The target is a cobalamin-binding protein.

Target sequence: MSDILEGLATAVIEGDVDEIEFLTEDALDEGLSAQEILDNGLMAGMDHVGVEFKAGNMFVPEVLRSAKAMQTSMEMIRPLLVEDGAKMAGKVLLGTVKGDLHDIGKNLVGMMCEGAGFEVKDIGKDVEPEGFIDAIKDFEPEIVGMSALLTTTMRAMGHTIKALEEAGLRDKVKIMVGGAPVTQAFADEIGADGYASNAASAADLAKEFAGIA

Starting minibinder sequence: SEEARKRRERQEQKEELELLFIKLLAKLRQLVRRNSKSEDEFERKFEEAEKKFREKWVELMRIIENAPNPLPPEEFQRVLGRLREAYEELAREN

This is the structural model for those sequences.
Amino acid sequence: MSDILEGLATAVIEGDVDEIEFLTEDALDEGLSAQEILDNGLMAGMDHVGVEFKAGNMFVPEVLRSAKAMQTSMEMIRPLLVEDGAKMAGKVLLGTVKGDLHDIGKNLVGMMCEGAGFEVKDIGKDVEPEGFIDAIKDFEPEIVGMSALLTTTMRAMGHTIKALEEAGLRDKVKIMVGGAPVTQAFADEIGADGYASNAASAADLAKEFAGIA
Amino acid sequence: SEEARKRRERQEQKEELELLFIKLLAKLRQLVRRNSKSEDEFERKFEEAEKKFREKWVELMRIIENAPNPLPPEEFQRVLGRLREAYEELAREN
């Protein structure tokens, strides 16, 4: 049992999509629950990836491969998680602000949050403030993440926060912001609840907002 | 399915282009910072360079998105090359 779970975590860390598919099937055949596979295999592996990414020992291409391996297994077990009534850590809504096409960082944040046990809804890129408002009303997330890659587009984050305030939604969510040009000082200036310097730190911040870690 | 495979291949091309853009944007930022005498000069110069570089990135991304199929490897390498050329031009202009 621990060998299969350790193998799953290793396949996540190494980004081995083919191996993780076999190991996921083996884990299910051995009678492990989808929750065990998620918690002790996939999340354990992604936790390690997150630590290595924050330490500068893994870089975006490697982390992306690890996240894709995790998603491969997640897609196989997701129907079973639903069927078994799995407890999720909370809901995270993600979007890239108006005028920005950043996708990789946002997708990586989503994958890291999913690997941390969150239900994630990604509303895409070039998202107008109204797009965030509509999605918040529909999905009812506890956490909203906004990303931008460009200095020129990150200013739309502040505009979006003001729109949420005017819509009466600001107090219903915790807002985290990230992306290469974003700083803690900027996050404070626009009234975000937190700043994440990378996708692993974003997942950690989401856990903190949800009262998990 | 064949359509799912094509979607995956197209997404991989878009990701590779974005990774190159991120890498080159970081290099551009560092170069402009080195060549600027003040924080105000750096912010102004990098903002202008960033806008130009973003326009090229958007242009190239649309080539991938609008193609009926994922680009053949040869064409995709030319797209990557065009992004590198845009970086080199901006680097020379500072």

Every structure and binding outcome here is computed rather than measured.

## Round 1

Problem: How do Phe46→Ile + Val58→Leu, both in the binder's second helix, affect the starting design?

Solution: The pair is predicted to be harmless, with no clear gain. Ile46 rests against the target's Thr151, which Phe46 only grazes, while Leu58 meets the target's Leu101 just as valine does. Both swaps preserve hydrophobic character, which may explain the tolerance. The starting design remains the current lead.

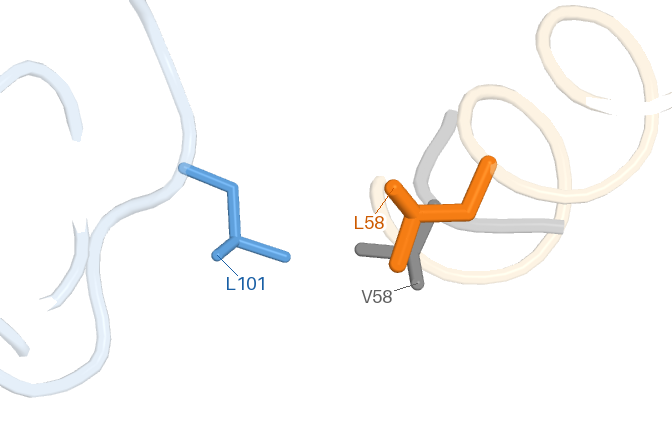
Val58→Leu beside Leu101, with the old side chain gray, the new one orange and the target's residues blue. In every panel, a dashed line is a polar contact in that particular model; the discussion ignores those that don't recur across predictions.

## Round 2

Problem: What happens with Glu15→Ala + Glu18→Gln in the first helix?

Solution: Predicted binding is weaker, and the edits are dropped. In the current lead, Glu15 forms a salt bridge with the target's Lys68, while Glu18 hydrogen-bonds to its His102 and the backbone of Asp103 and Ile104. The variant has no reliable modelled placement, but alanine cannot form that bridge, and neutral glutamine may accept hydrogen bonds less well.

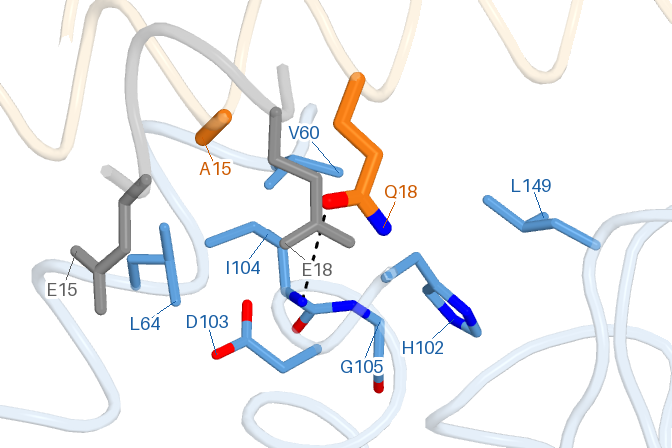
Glu15→Ala + Glu18→Gln, with target residues including His102, Asp103 and Ile104.

## Round 3

Problem: How does the binder fare with Glu15→Asp + Glu50→Trp?

Solution: This pair is predicted to be harmful and is discarded. Glu50, in the second helix, lies against a target loop and hydrogen-bonds to the backbone of Thr151 and Thr152. Tryptophan cannot accept such bonds, and the shorter Asp15 may fall short of the target's Lys68. These are inferences, since the variant's position is uncertain.

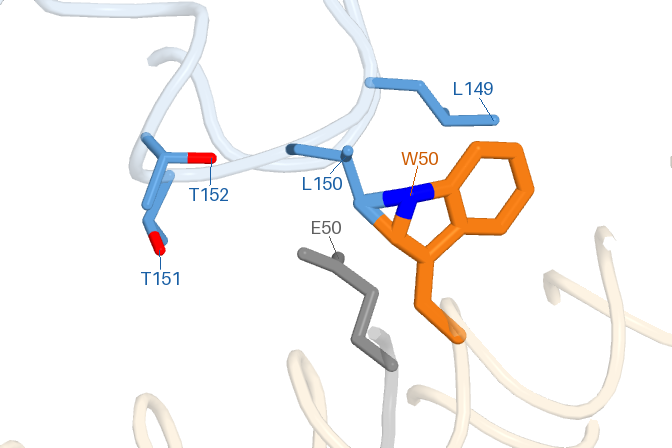
Glu50→Trp beside the target's Leu149, Leu150, Thr151 and Thr152.

## Round 4

Problem: What follows from Leu25→Gln + Glu50→Asp?

Solution: Predicted binding weakens, so the current lead stands. Leu25, in the first helix, only brushes the target's Leu149 and Leu150. No dependable complex emerges for the variant. Glutamine may suit those leucines poorly, or Asp50 may keep the charge but lack the reach for glutamate's hydrogen bonds.

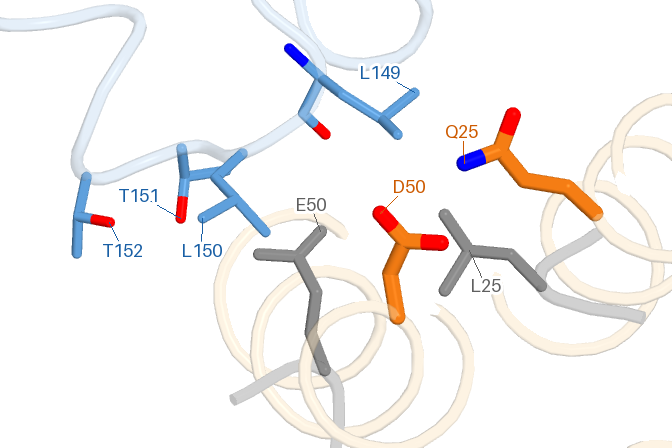
Leu25→Gln + Glu50→Asp, with the target's Leu149 through Thr152.

## Round 5

Problem: What do Asp40→Glu + Arg54→Asn do in the second helix?

Solution: Predicted binding is much stronger, and this variant becomes the current lead. Position 40 has no lasting target contact either way. Arg54 hydrogen-bonds to the backbone of the target's Gly99, whereas Asn54 bonds to His102, keeping the contact with Leu150. The binder's Phe21 and Trp57 also settle against His102, while Glu18 loses its bond to that histidine and its packing against Asp103. A small polar residue may let the binder close around His102, although neither edit is tested alone.

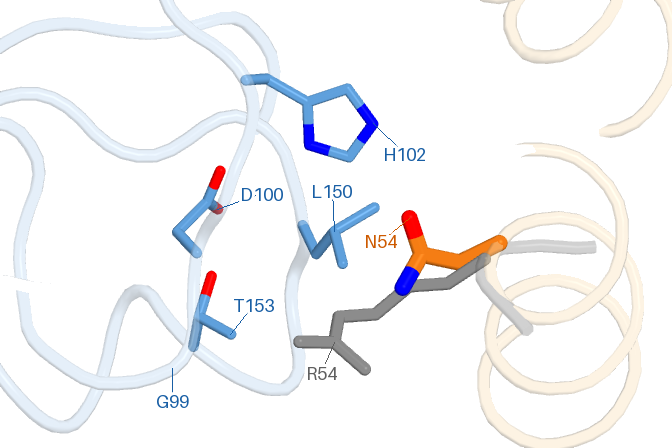
Arg54→Asn among target residues including Gly99, His102 and Leu150.

## Round 6

Problem: How do Glu15→Leu + Glu18→Met compare with the current lead?

Solution: They are predicted to be very harmful and are not kept. Leu15 nestles against the target's Pro61, Leu64 and Ile104, but the Lys68 salt bridge is gone. Met18 still touches the target's His102 and Ile104 without glutamate's backbone hydrogen bonds. Added hydrophobic contact and relief from the like charge of the target's Asp103 apparently cannot repay these polar losses.

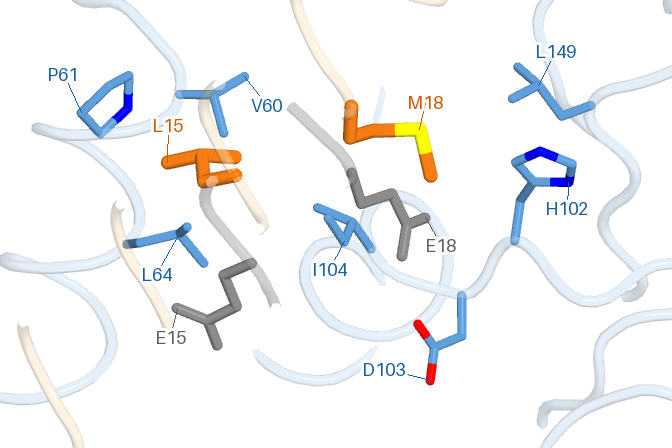
Glu15→Leu + Glu18→Met, with target residues including Pro61, Leu64, His102 and Ile104.

## Round 7

Problem: What is the effect of Asn54→Phe + Val58→Ile?

Solution: Predicted binding is far weaker, and both edits are left behind. Phe54 contacts the target's Leu101 and Leu150 but cannot make asparagine's hydrogen bond to His102. The binder's Glu18 regains a bond to that histidine, though it and Phe21 no longer pack against it. Ile58 keeps valine's contact with Leu101, so disruption around His102 seems the likelier cause.

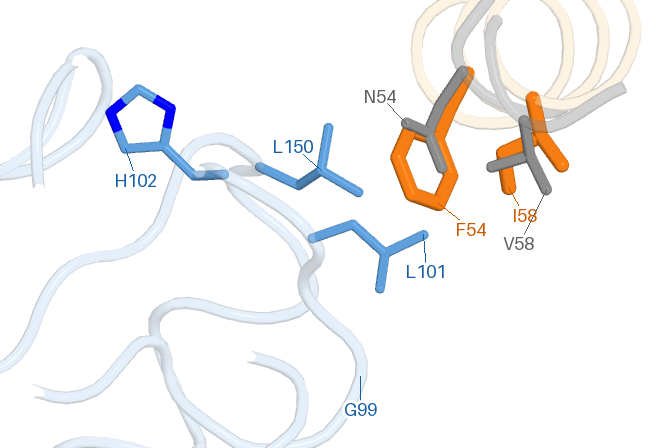
Asn54→Phe + Val58→Ile beside the target's Gly99, Leu101, His102 and Leu150.

## Round 8

Problem: Where do Glu18→Lys + Phe21→Trp, both in the first helix, take the design?

Solution: They take it to much weaker predicted binding and are set aside. The variant cannot be placed with confidence. Lysine might seem to complement the target's Asp103, but it cannot accept Glu18's backbone hydrogen bonds. Tryptophan may also crowd the space Phe21 fills against the target's His102, Leu149 and Leu150.

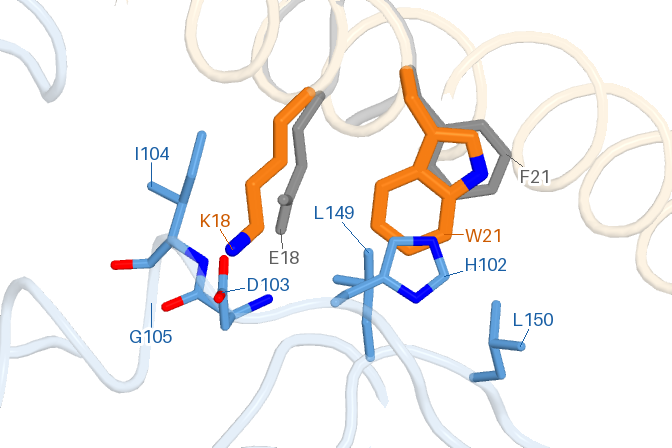
Glu18→Lys + Phe21→Trp, overlaid on the earlier design's pose near the target's His102, Asp103 and Leu149.

## Round 9

Problem: What results from Glu18→Arg + Glu50→Gly?

Solution: The combination is predicted to be strongly harmful, leaving the current lead in place. Both glutamates hydrogen-bond to the target's backbone, in separate loops. Arginine reverses one charge, while glycine removes the other side chain and can loosen a helix. Losing both anchors could explain why no trustworthy binding arrangement appears.

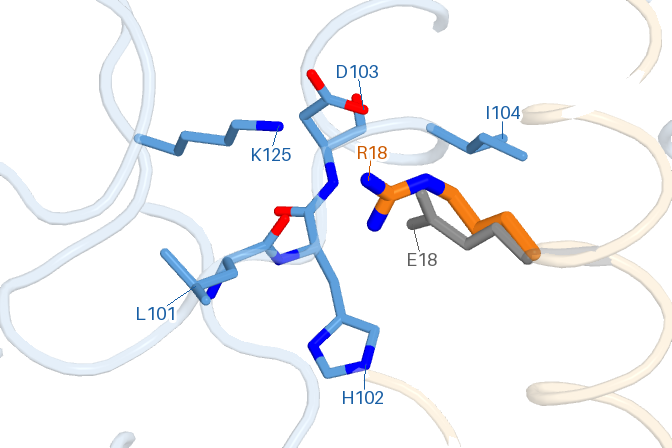
Glu18→Arg, superimposed on the earlier design's pose near the target's His102, Asp103 and Ile104.

## Round 10

Problem: How does the design respond to Leu19→Val + Glu50→Leu?

Solution: Predicted binding becomes far weaker, and the pair is dropped. Leu19, in the first helix, sits against the target's Val60 and Ile104, which valine may struggle to reach. Leu50 cannot reproduce glutamate's hydrogen bonds to the target's Thr151 and Thr152. The variant's own contacts remain uncertain.

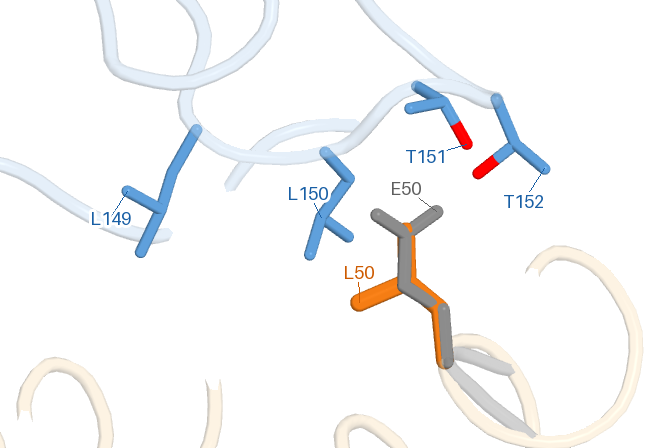
Glu50→Leu, laid over the earlier design's pose beside the target's Leu149 through Thr152.

## Round 11

Problem: What comes of Arg10→Lys + Glu18→Asp in the first helix?

Solution: The edits are predicted to be helpful, and both enter the current lead. Position 10 makes no persistent target contact before or after. Asp18 trades glutamate's backbone bonds to the target's Asp103 and Ile104 for a hydrogen bond to His102, still touching His102 and Ile104. The binder's Val58 loses contact with the target's Leu101. The shorter acid may align better with the histidine, though Lys10 could also contribute.

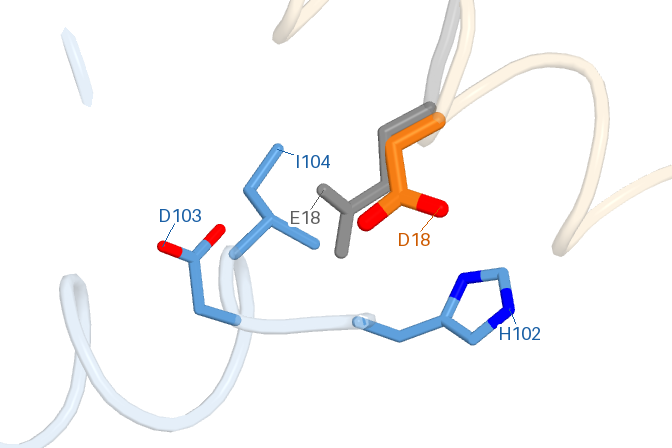
Glu18→Asp beside the target's His102, Asp103 and Ile104.

## Round 12

Problem: What happens with Asp18→Glu + Glu89→Arg?

Solution: Weaker binding is predicted, so neither is kept. Glu18 recovers the backbone bonds to the target's Asp103 and Ile104 but gives up the bond to His102. Position 89, in the third helix, has no stable target contact in either form. This supports a preference for Asp18, although the distant charge reversal may matter too.

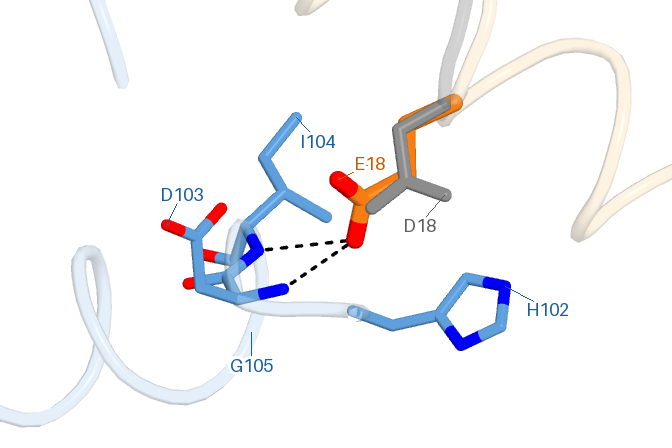
Asp18→Glu beside the target's His102, Asp103, Ile104 and Gly105.

## Round 13

Problem: How do Phe21→Tyr + Phe46→Gln play out?

Solution: Predicted binding is much weaker, and the current lead holds. Tyr21 keeps phenylalanine's contacts with the target's His102 and Leu149 but loses Leu150, and the binder's Asp18 loses its His102 bond. Gln46, like Phe46, only skims the target's Thr151. Tyrosine's hydroxyl may upset the fit, despite new contacts from the binder's Leu25 and Arg29.

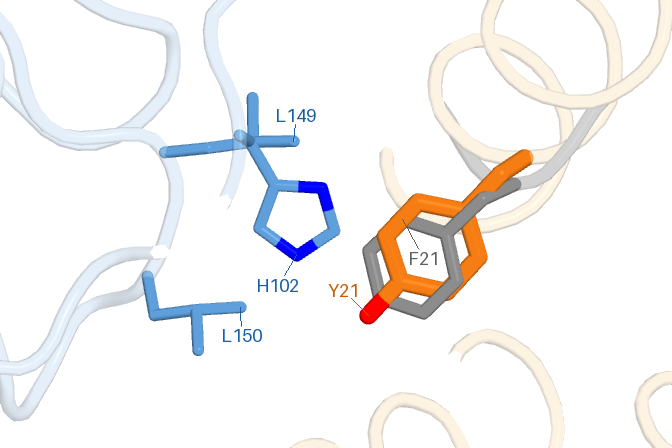
Phe21→Tyr beside the target's His102, Leu149 and Leu150.

## Round 14

Problem: What do Arg29→Ser + Glu50→His do to the current lead?

Solution: They are predicted to do considerable harm and are discarded. Arg29, in the first helix, makes only glancing contact with the target's Thr151, whereas Glu50 hydrogen-bonds to it. The variant has no convincing placement, but histidine plausibly lacks the charge and shape to substitute for glutamate.

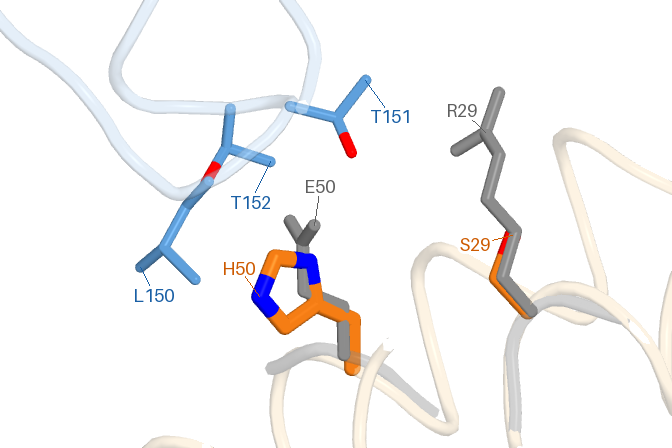
Arg29→Ser + Glu50→His, overlaid on the earlier design's pose near the target's Leu150, Thr151 and Thr152.

## Round 15

Problem: What is the outcome of Glu16→Ile + Trp57→Tyr?

Solution: Predicted binding is far weaker, so the edits are not adopted. Position 16 has no regular target contact either way. Trp57, in the second helix, spans the target's Leu101 and His102, while Tyr57 reaches only His102. The larger ring may be needed, since the binder's Val58 returning to Leu101 and new hydrogen bonds from Asp18 and Glu50 do not appear to compensate.

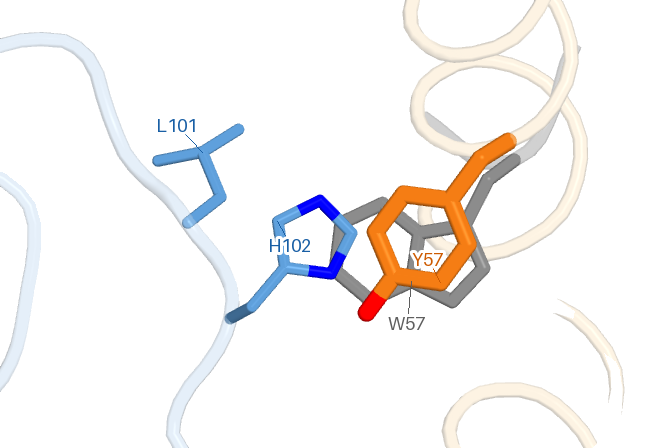
Trp57→Tyr beside the target's Leu101 and His102.

## Round 16

Problem: How does the binder fare with Glu12→Leu + Phe46→Met?

Solution: The pair is predicted to be harmful and is dropped. Position 12, in the first helix, only grazes the target's Lys68 before and after. Met46 loses a faint contact with the target's Thr151, while the binder's Leu25 gains one with Leu149. These small shifts do not clearly explain the result.

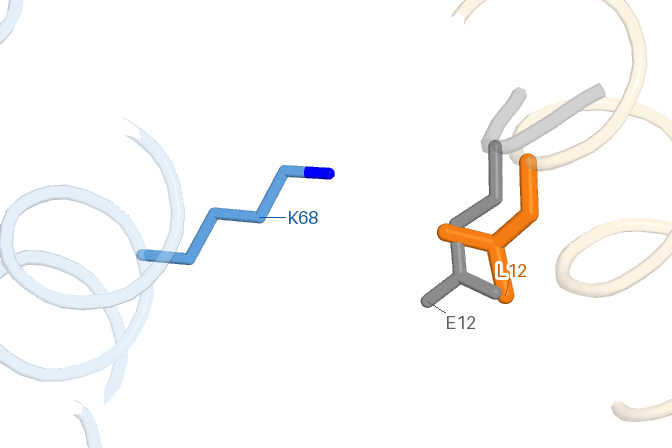
Glu12→Leu near the target's Lys68.

## What the target wants

The best design comes from round 11 and carries Arg10→Lys + Glu18→Asp + Asp40→Glu + Arg54→Asn. Its predicted binding is much stronger than that of the starting design.

Final sequence: SEEARKRREKQEQKEELDLLFIKLLAKLRQLVRRNSKSEEEFERKFEEAEKKFNEKWVELMRIIENAPNPLPPEEFQRVLGRLREAYEELAREN

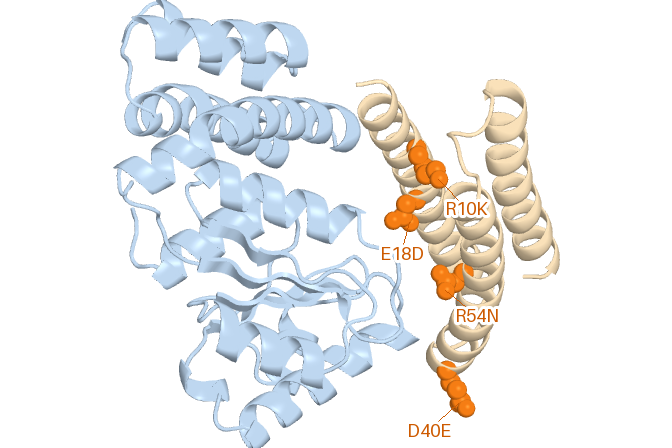
The final complex, with the target pale blue, the binder pale orange and side chains that differ from the start as orange spheres.

The predictions favor a binder that surrounds the target's His102. Short polar side chains, Asp18 and Asn54, hydrogen-bond to it, while the rings of Phe21 and Trp57 lie against it and neighboring leucines. The binder's Leu19 adds hydrophobic contact with the target's Val60 and Ile104, and Ile22 does so with Leu149.

The predictions also favor glutamate at binder position 50, bonding to the target's Thr151 and Thr152, and at 15, pairing with its Lys68. The binder's Glu47 and Glu65 form further salt bridges with the target's Arg155 and Lys125, though neither is tested.

Ile46 and Leu58 together appear tolerated. The changes to avoid are replacing Glu15 or Glu50, removing the acid at 18, putting a bulky ring at 54, and altering the rings at 21 or 57. Because every round pairs its edits, each preference for a single position remains an inference.